The target is an addiction module toxin of the HicA family.

Target sequence: MPQLPILSGAEVVKTLERGGYRIVRQRGSHIRLASPARPQWPVTVPRHKTIGRGLLRKIIQDAELSVEEFLDLLQK

Starting antibody Fv: VH: EVQLVQSGAEVKKPGSSVKVSCKASGGTSNNFWFSWVRQAPGQGLEWMGAIHLGGGATNYAQKFQGRVTITADESTSTAYMELSSLRSEDTAVYYCARFEVEQSKPAYWGQGTLVTVSS VL: NFMLTQPHSVSESPGKTVTISCTRSSGSIRKAPVQWYQQRPGSAPTTVIYENNKRPSGVPDRFSGSIDSSSNSASLTISGLKTEDEADYYCQSPDVLRSALVFGGGTKLTVL

Co-folded model of the target and the binder:
């Protein structure tokens, strides 16, 4: 299994936006994103300077992406 | 109960634009998507794009990128779809549909708006 | 990109059961939930099944939905057919990677 990079919350959000997720709410330390394709399953990303690999893996799974799909979006 | 009411039928000339409205009522939340779907005579359903009412964010189908603009007015719970550079092939019934975020709910559909493009 | 393929038409007698298929051309049918819409002539679509097998309030329990991974398809099953069930039926599932909705081509159900 490929090792996930250490990313900021902002980098994770930008990557999900390349996958068509959109910010629909910001409250406190959390950003909520939704996609019109999967409206029942919004994704929450903390506004941390560093997102740990375990949390990043959960976020990727919640977005119904493979690690490879996420890394492709991250690279543009 | 959730209801979507669309603006009335329109007749347009080629090269012009049309703007269709869709007003949502009967809910207490702004946490949903308006999707726009069209149906040409005798044809199937074709997705055009969507807007999130509360957040204002949009997604467009590639086919319509550059010709369609979707906007919303949160204070009236109303979405608008504007299609420019109209051609006869754009003659269709235009539907809006409401998709709830996070909640397990069915899509709710507007009554449709016939747009006829003729010279 | 994927397509959802439905038969153009199906027919069956009142009181009988019909199944309408919806086959996904690439990627797993389980990747995203499937919706079914009923459209009577001259009318807007209405949701009869959402999230693979759930019925909205007011939709009779003779309407059911299912998923079959081996054929990579969804099915709408209507039992105890009534003449009022005569309509076009569309399946729909999203393309998750493109954040877009994909519709099947539609099936005309005739109740004879």
């Amino acid at each position: 299994m490929p090792q996930l990079p250490i990313l900021s919350g902002a980098e994770v959000v930008k990557t999900l936006e390349r996958g068509g997720y959109r910010i629909v709410r910001q409250r406190g330390s959390h950003i909520r994103l939704a996609s019109p394709a999967r409206p029942q399953w919004p994704v929450t990303v903390p506004r941390h300077k560093t997102i740990g690999r375990g949390l990043l893996r959960k976020i990727i799974q919640d977005a119904e992406l493979s690690v490879e799909e996420f890394l492709d979006l991250l690279q543009k | 109960e959730v209801q979507l009411v669309q603006s009335g039928a329109e007749v347009k000339k080629p090269g012009s634009s049309v703007k269709v409205s869709c007003k949502a009522s009967g809910g207490t939340s702004n946490n949903f998507w308006f999707s726009w779907v069209r149906q040409a005579p005798g044809q199937g359903l074709e997705w055009m794009g969507a807007i999130h009412l509360g957040g204002g964010a949009t997604n467009y189908a590639q086919k319509f990128q550059g010709r369609v603009t979707i906007t919303a007015d949160e204070s009236t719970s109303t979405a608008y779809m504007e299609l420019s550079s109209l051609r006869s092939e754009d003659t269709a019934v235009y539907y809006c549909a409401r998709f709830e975020v996070e909640q397990s709910k069915p899509a709710y559909w507007g009554q449709g708006t016939l747009v006829t493009v003729s010279s | 990109n994927f397509m959802l393929t439905q038969p153009h038409s199906v027919s069956e007698s009142p009181g009988k059961t019909v199944t309408i298929s919806c086959t996904r051309s690439s990627g797993s049918i389980r990747k995203a939930p499937v919706q079914w819409y009923q459209q009577r002539p001259g009318s807007a679509p209405t949701t009869v099944i959402y999230e693979n097998n759930k019925r909205p309030s007011g939709v009779p329990d003779r309407f059911s939905g299912s998923i079959d991974s081996s054929s990579n398809s969804a099915s709408l099953t209507i039992s105890g057919l009534k003449t009022e069930d005569e309509a076009d039926y569309y399946c729909q599932s999203p393309d998750v990677l493109r954040s877009a909705l994909v519709f099947g081509g539609g099936t005309k159900l005739t109740v004879l």

Every structure and effect on binding described here comes from computation, not from experiment.

The first design changes heavy-chain tryptophan 33 to proline and light-chain valine 96 to tryptophan (numbering is sequential along each chain). It is a far poorer predicted binder than the starting design, which remains the baseline. Heavy-chain Trp33, in CDR-H1, lies across target Arg22, Ala34, Ser35 and Pro36, while light-chain Val96, in CDR-L3, rests against target Arg38. The variant cannot be placed reliably on the target. Losing the broad indole surface is a plausible cause, but added bulk at position 96 could also contribute.

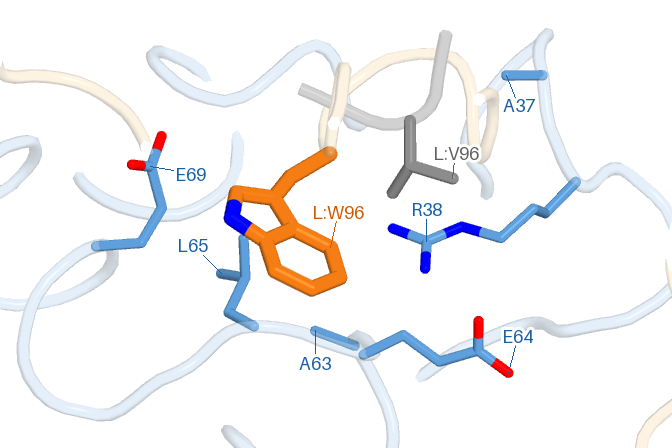
Light-chain valine 96 to tryptophan near target Arg38 and Glu64, with the old side chain gray, the new one orange and target residues blue. Dashes in these pictures mark polar contacts in a single prediction; the description keeps to bonds found in a majority of the models.

The next design changes heavy-chain glutamate 102 to glycine, in CDR-H3. The predicted effect is positive, and this becomes the baseline. Glutamate forms a salt bridge with target Arg32 and touches Pro42; glycine gives up both but keeps the backbone hydrogen bond to target Pro39. Lost contacts do not explain a gain, though glycine may let the loop make that bond with less strain.

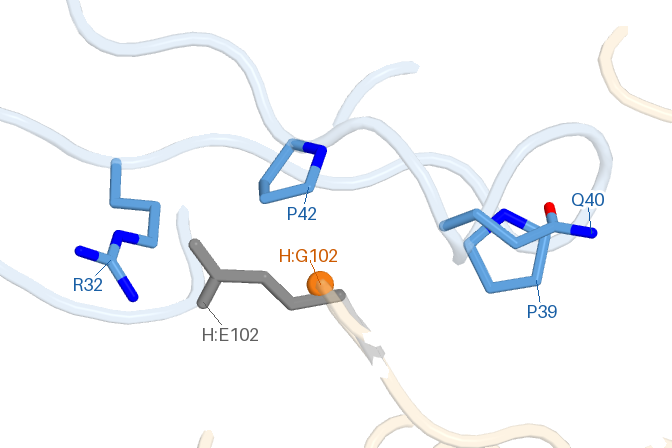
Heavy-chain glutamate 102 to glycine, with target Arg32, Pro39 and Pro42.

Changing heavy-chain asparagine 59 to methionine and heavy-chain glycine 102 back to glutamate gives a poorer predicted binder. Methionine, in CDR-H2, still contacts target Arg22 and Pro36 but cannot replace the amide's hydrogen bond to the Gly20 backbone. Glutamate regains its salt bridge, yet its return undoes the previous improvement, so the methionine's own cost is uncertain.

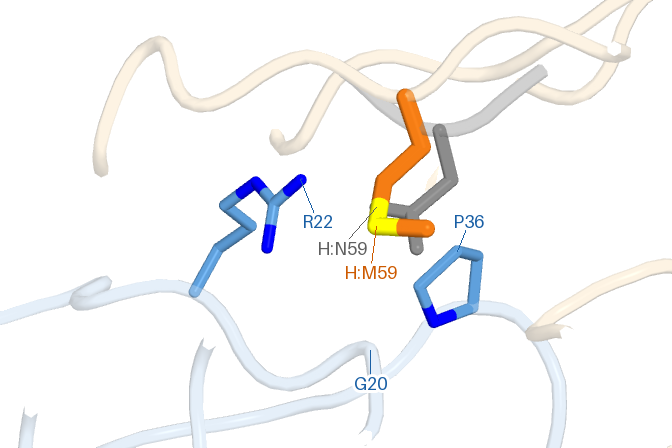
Heavy-chain asparagine 59 to methionine, with target Gly20, Arg22 and Pro36.

With heavy-chain alanine 57 to tryptophan and light-chain lysine 31 to histidine, the antibody is expected to be a much weaker binder. In the baseline, heavy-chain Ala57 sits against target Arg22, and light-chain Lys31, in CDR-L1, bonds to the target's Glu64 backbone and pairs with Glu69. No dependable binding geometry emerges for the variant. Tryptophan may be too large, and a shorter, mostly neutral histidine would struggle to replace the salt bridge.

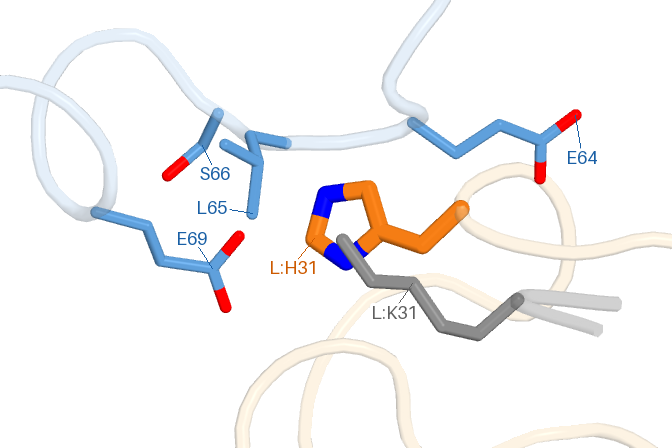
Light-chain lysine 31 to histidine, with target Glu64 and Glu69.

Heavy-chain glutamate 100 to phenylalanine comes next, paired with light-chain valine 96 to tyrosine. The predicted effect is strongly negative. Either residue at heavy-chain position 100 only grazes target Pro39 and Gln40. Tyrosine keeps valine's contacts with target Arg38 and Glu64 and adds Ala37, while heavy-chain Asn59 slips off target Arg22. These modest shifts do not account for so large a loss.

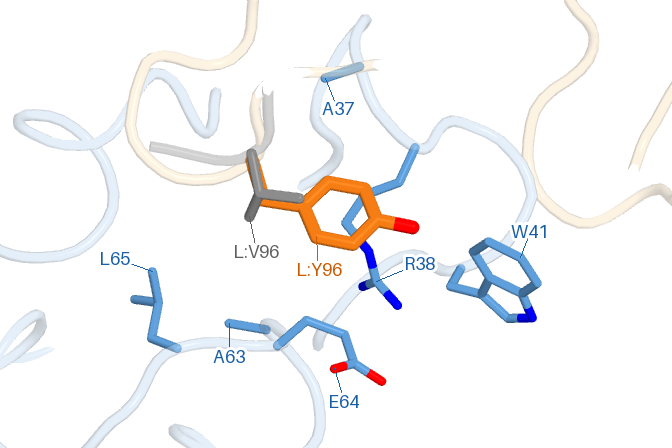
Light-chain valine 96 to tyrosine, with target Ala37, Arg38 and Glu64.

A single substitution, light-chain serine 99 to arginine, yields a far poorer predicted binder. This CDR-L3 serine tucks against target Gly20 and hydrogen-bonds to Ser35 and the Gly19 backbone. The arginine variant has no trustworthy modelled complex, which suggests that a long, charged side chain does not fit so near the target's main chain.

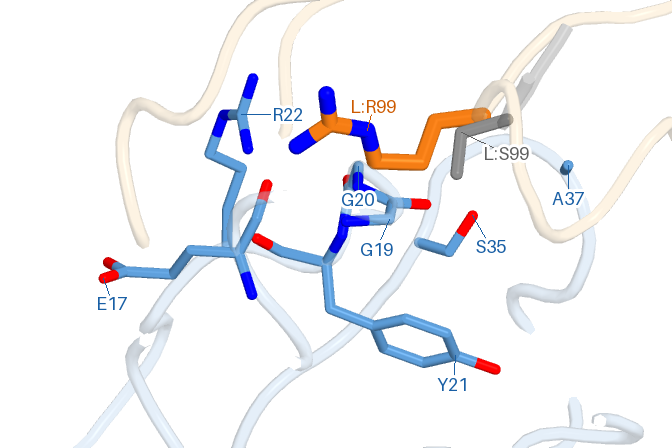
Light-chain serine 99 to arginine, laid onto the baseline's pose, with target Gly19, Gly20 and Ser35.

The design combining heavy-chain glutamine 103 to glutamate with light-chain leucine 97 to serine is expected to be a much weaker binder. Heavy-chain position 103 stays at the fringe, near target Gln40. Light-chain Leu97 leans on Glu69 in a target helix, whereas serine loses that contact and only brushes Arg18. Reduced nonpolar packing may be responsible, although the new negative charge cannot be excluded.

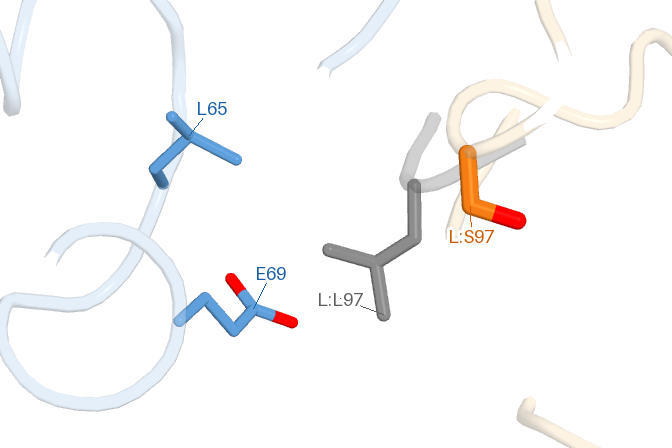
Light-chain leucine 97 to serine, with target Leu65 and Glu69.

Light-chain valine 96 to tyrosine returns, now with heavy-chain glycine 55 to serine. The predicted effect is strongly positive, and both substitutions enter the baseline. Serine, in CDR-H2, reaches Val24 on a target strand, which glycine hardly meets. Tyrosine again covers target Ala37, Arg38 and Glu64, this time also hydrogen-bonding to Arg38. Because the same tyrosine appeared in a much poorer design, its partner substitution seems to matter considerably.

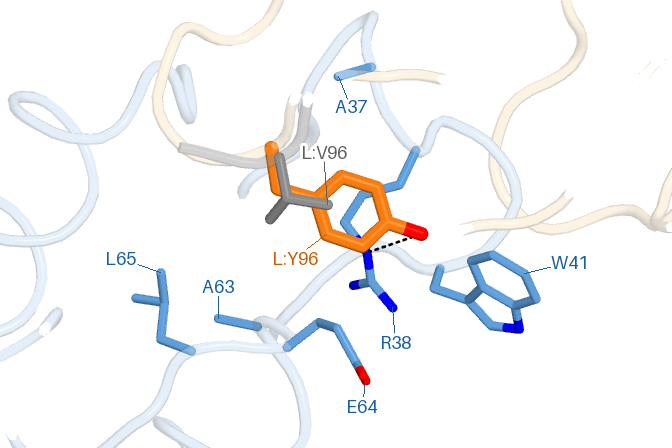
Light-chain valine 96 to tyrosine, beside target Ala37, Arg38, Trp41 and Glu64.

Changing heavy-chain histidine 52 to methionine and heavy-chain glycine 102 to valine makes a far poorer predicted binder. Methionine preserves histidine's contact with target Val24. Valine, however, loses the backbone hydrogen bond to target Pro39, and the light chain loses contacts with nearby Gln40 and Trp41. Both glycine and glutamate support that bond, so valine's branching close to the backbone may distort CDR-H3, though its effect is not isolated.

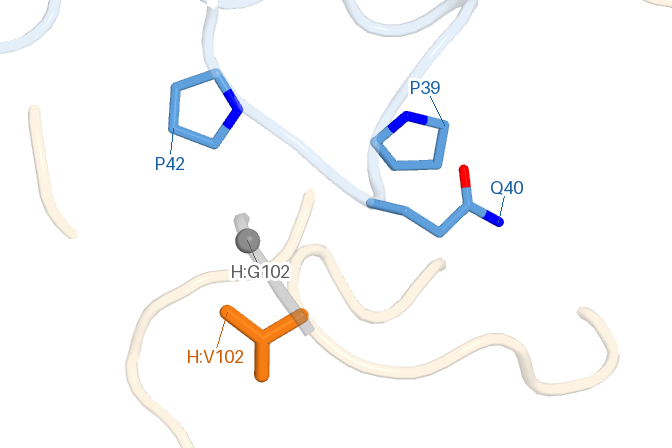
Heavy-chain glycine 102 to valine, with target Pro39, Gln40 and Pro42.

Two CDR-L3 substitutions follow, light-chain proline 94 to glycine and serine 99 to glycine. This design is expected to be a stronger binder and becomes the baseline. Position 94 largely withdraws from target Ala37. At position 99, serine's hydrogen bonds, by now to target Gly20 and Ser35, give way to a backbone-to-backbone bond with Gly19. Light-chain Lys31 and Pro33 gain contacts with target Arg38, and heavy-chain Asn59 bonds to target Arg22, while some light-chain contacts with Ala37 and Glu64 disappear. A more flexible loop may let the interface settle differently.

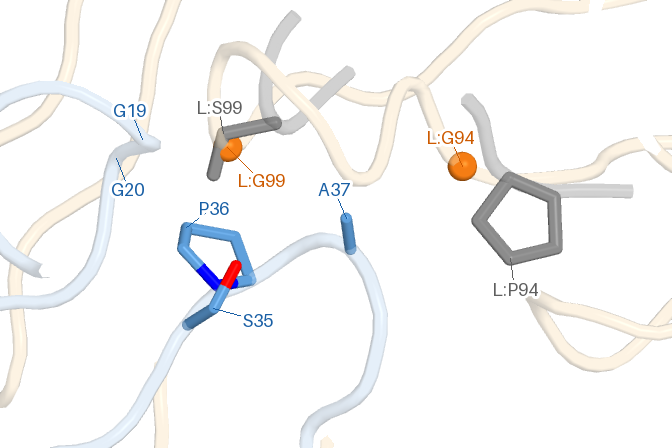
Light-chain serine 99 to glycine and proline 94 to glycine, with target Gly19, Ser35 and Ala37.

For light-chain glycine 99 to leucine together with light-chain leucine 101 to glutamate, the predicted effect is strongly negative. The new leucine touches target Gly20 but forfeits the backbone bond to Gly19. Glutamate barely reaches target Pro36, whose nonpolar ring is a more natural partner for the leucine it replaces. Either change could be costly.

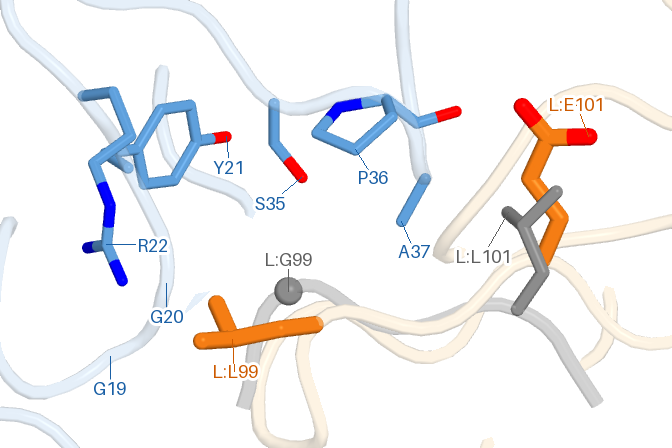
Light-chain glycine 99 to leucine and leucine 101 to glutamate, with target Gly19, Gly20 and Pro36.

Pairing light-chain glycine 99 to leucine with light-chain aspartate 95 to serine also gives a far poorer predicted binder. Position 95 scarcely meets target Ala37 in either form. The bond to target Gly19 is lost again, and light-chain Leu97 and Leu101 come away from target Glu69 and Pro36, respectively. Taken with the arginine result, the two leucine designs suggest that position 99 needs to stay small.

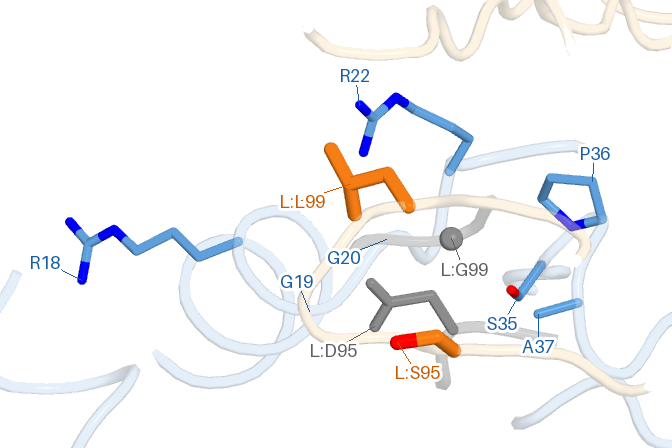
Light-chain glycine 99 to leucine and aspartate 95 to serine, with target Gly19, Gly20 and Ala37.

The next design carries heavy-chain serine 55 to asparagine and light-chain leucine 97 to valine, and is expected to be a weaker binder. Each position keeps its target partner, Val24 and Glu69 respectively, but light-chain Leu101 loses target Pro36. The altered side-chain shapes may shift the fit, although the contacts do not reveal which substitution matters.

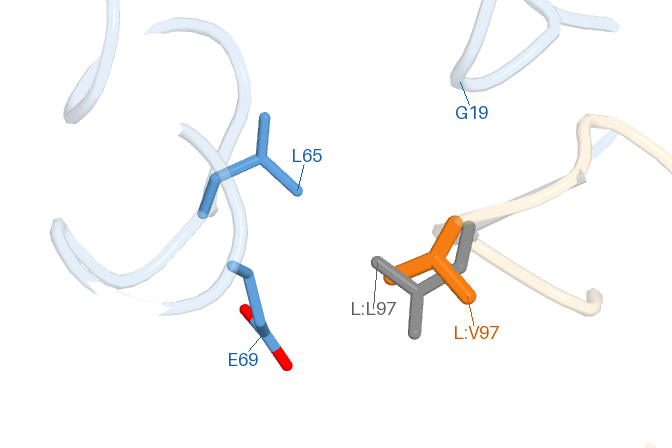
Light-chain leucine 97 to valine, with target Gly19, Leu65 and Glu69.

Heavy-chain glutamate 100 to aspartate, combined with light-chain tyrosine 96 back to valine, has an essentially neutral predicted effect, so the baseline stays. Aspartate keeps the negative charge at the interface's edge, and valine contacts target Arg38 as tyrosine does. Light-chain Gly99 loses its bond to target Gly19, while light-chain Lys31 regains one to target Glu64. Tyrosine thus appears dispensable here, hinting that heavy-chain Ser55 contributed to their earlier joint gain.

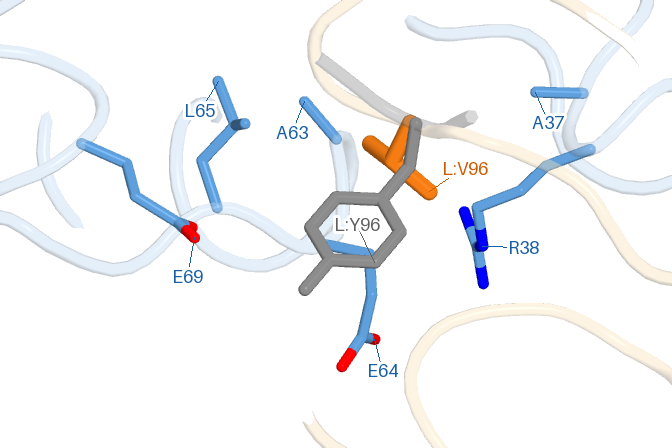
Light-chain tyrosine 96 to valine, with target Ala37, Arg38 and Glu64.

On its own, heavy-chain alanine 50 to tyrosine produces a poorer predicted binder. Both residues contact target Pro36, but with tyrosine present, heavy-chain Asn59 loses its hydrogen bonds to target Gly20 and Arg22 as well as its contact with Pro36. The large ring probably displaces this CDR-H2 neighbour, showing how a substitution can keep its own contact while disrupting others.

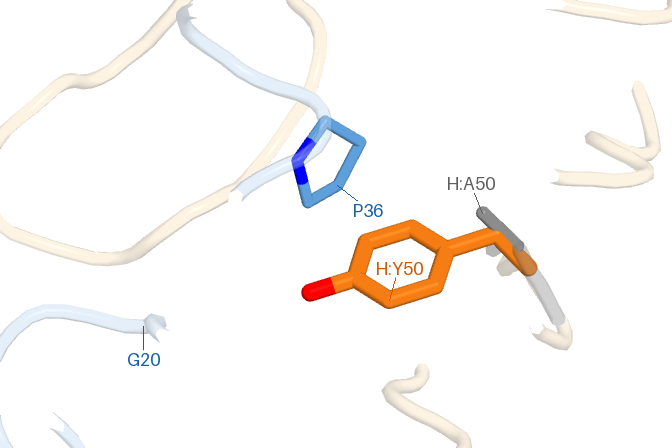
Heavy-chain alanine 50 to tyrosine, with target Gly20 and Pro36.

Changing heavy-chain phenylalanine 99 to tyrosine and light-chain lysine 31 to arginine leaves predicted binding about the same, and neither is carried forward. Both substitutions conserve the relevant chemistry: an aromatic ring still lies on target Pro39, and a long cationic side chain still runs past target Glu64 to pair with Glu69.

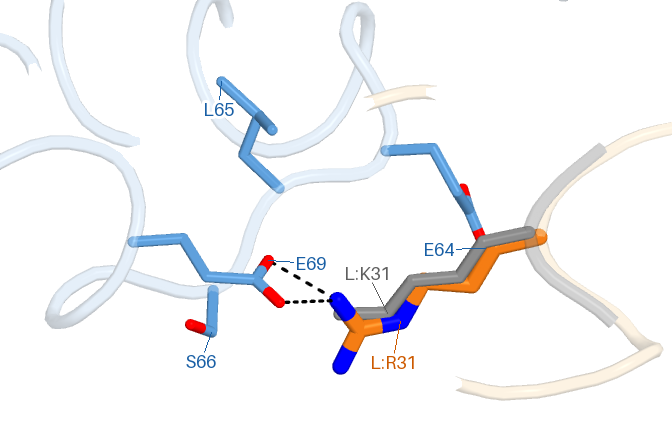
Light-chain lysine 31 to arginine, with target Glu64 and Glu69.

With heavy-chain alanine 50 to arginine and light-chain alanine 32 to glycine, the predicted effect is strongly negative. In the baseline, heavy-chain Ala50 abuts target Pro36, while light-chain Ala32 only skirts target Ala37 and Arg38. The variant's placement is too uncertain to read contacts from. Crowding at position 50 would agree with the tyrosine result there, but glycine could also loosen CDR-L1.

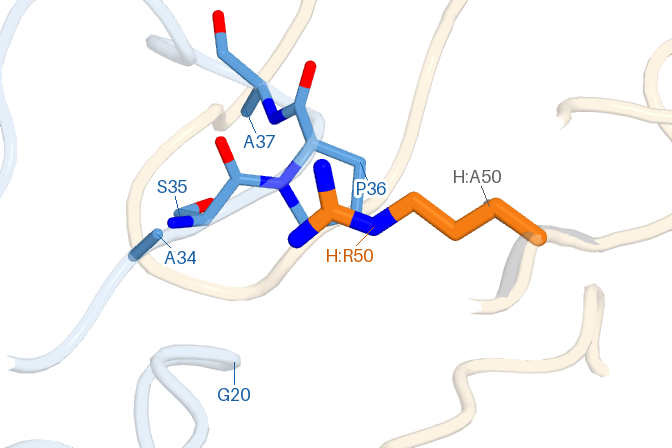
Heavy-chain alanine 50 to arginine, laid onto the baseline's pose, with target Ser35, Pro36 and Ala37.

Light-chain lysine 31 to arginine, made alone, gives a comparable predicted binder, and the baseline keeps lysine. The backbone bond to target Arg38, the contact with Glu64 and the salt bridge to Glu69 all persist, suggesting that either long, positive side chain serves.

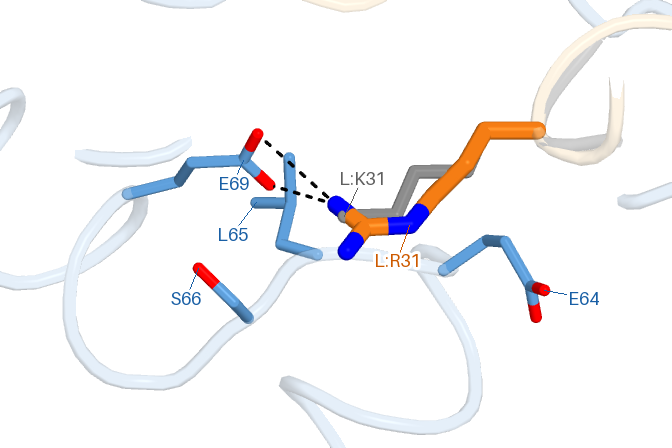
Light-chain lysine 31 to arginine, beside target Glu64, Leu65, Ser66 and Glu69.

The best design overall carries heavy-chain Ser55 and Gly102 with light-chain Gly94, Tyr96 and Gly99. It has a confidently modelled interface and is expected to be a much stronger binder than the starting design.

Its sequence: VH: EVQLVQSGAEVKKPGSSVKVSCKASGGTSNNFWFSWVRQAPGQGLEWMGAIHLGSGATNYAQKFQGRVTITADESTSTAYMELSSLRSEDTAVYYCARFEVGQSKPAYWGQGTLVTVSS VL: NFMLTQPHSVSESPGKTVTISCTRSSGSIRKAPVQWYQQRPGSAPTTVIYENNKRPSGVPDRFSGSIDSSSNSASLTISGLKTEDEADYYCQSGDYLRGALVFGGGTKLTVL

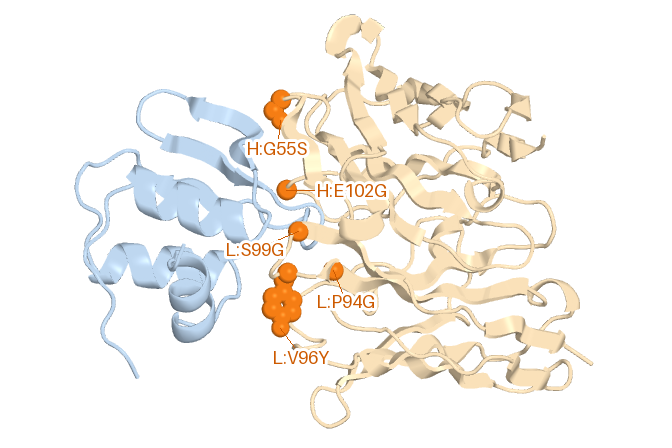
The whole final complex, with the target pale blue, the binder pale orange and side chains that differ from the start as orange spheres.

Against this target, the predictions favor a binder that covers the loop from Ser35 to Pro42 and the neighbouring strand residues with closely fitting, largely nonpolar side chains. Heavy-chain Trp33, heavy-chain Ala50 and light-chain Leu101 surround target Pro36, an aromatic residue at heavy-chain position 99 meets Pro39, and valine or tyrosine at light-chain position 96 meets Arg38. Heavy-chain His52 and Ser55 cover target Val24, while the amide of heavy-chain Asn59 supplies hydrogen bonding around Gly20 and Arg22. Target Glu69 is best served by lysine or arginine at light-chain position 31, with light-chain Leu97 alongside.

Where the two backbones meet, at heavy-chain position 102 and light-chain position 99, the predictions favor glycine, even at the cost of side-chain contacts. They disfavor bulk at heavy-chain position 50 and light-chain position 99. Less certainly, because the evidence comes from paired substitutions, they also argue against proline at heavy-chain position 33, tryptophan at 57, valine at 102, and polar replacements for light-chain Leu97 and Leu101.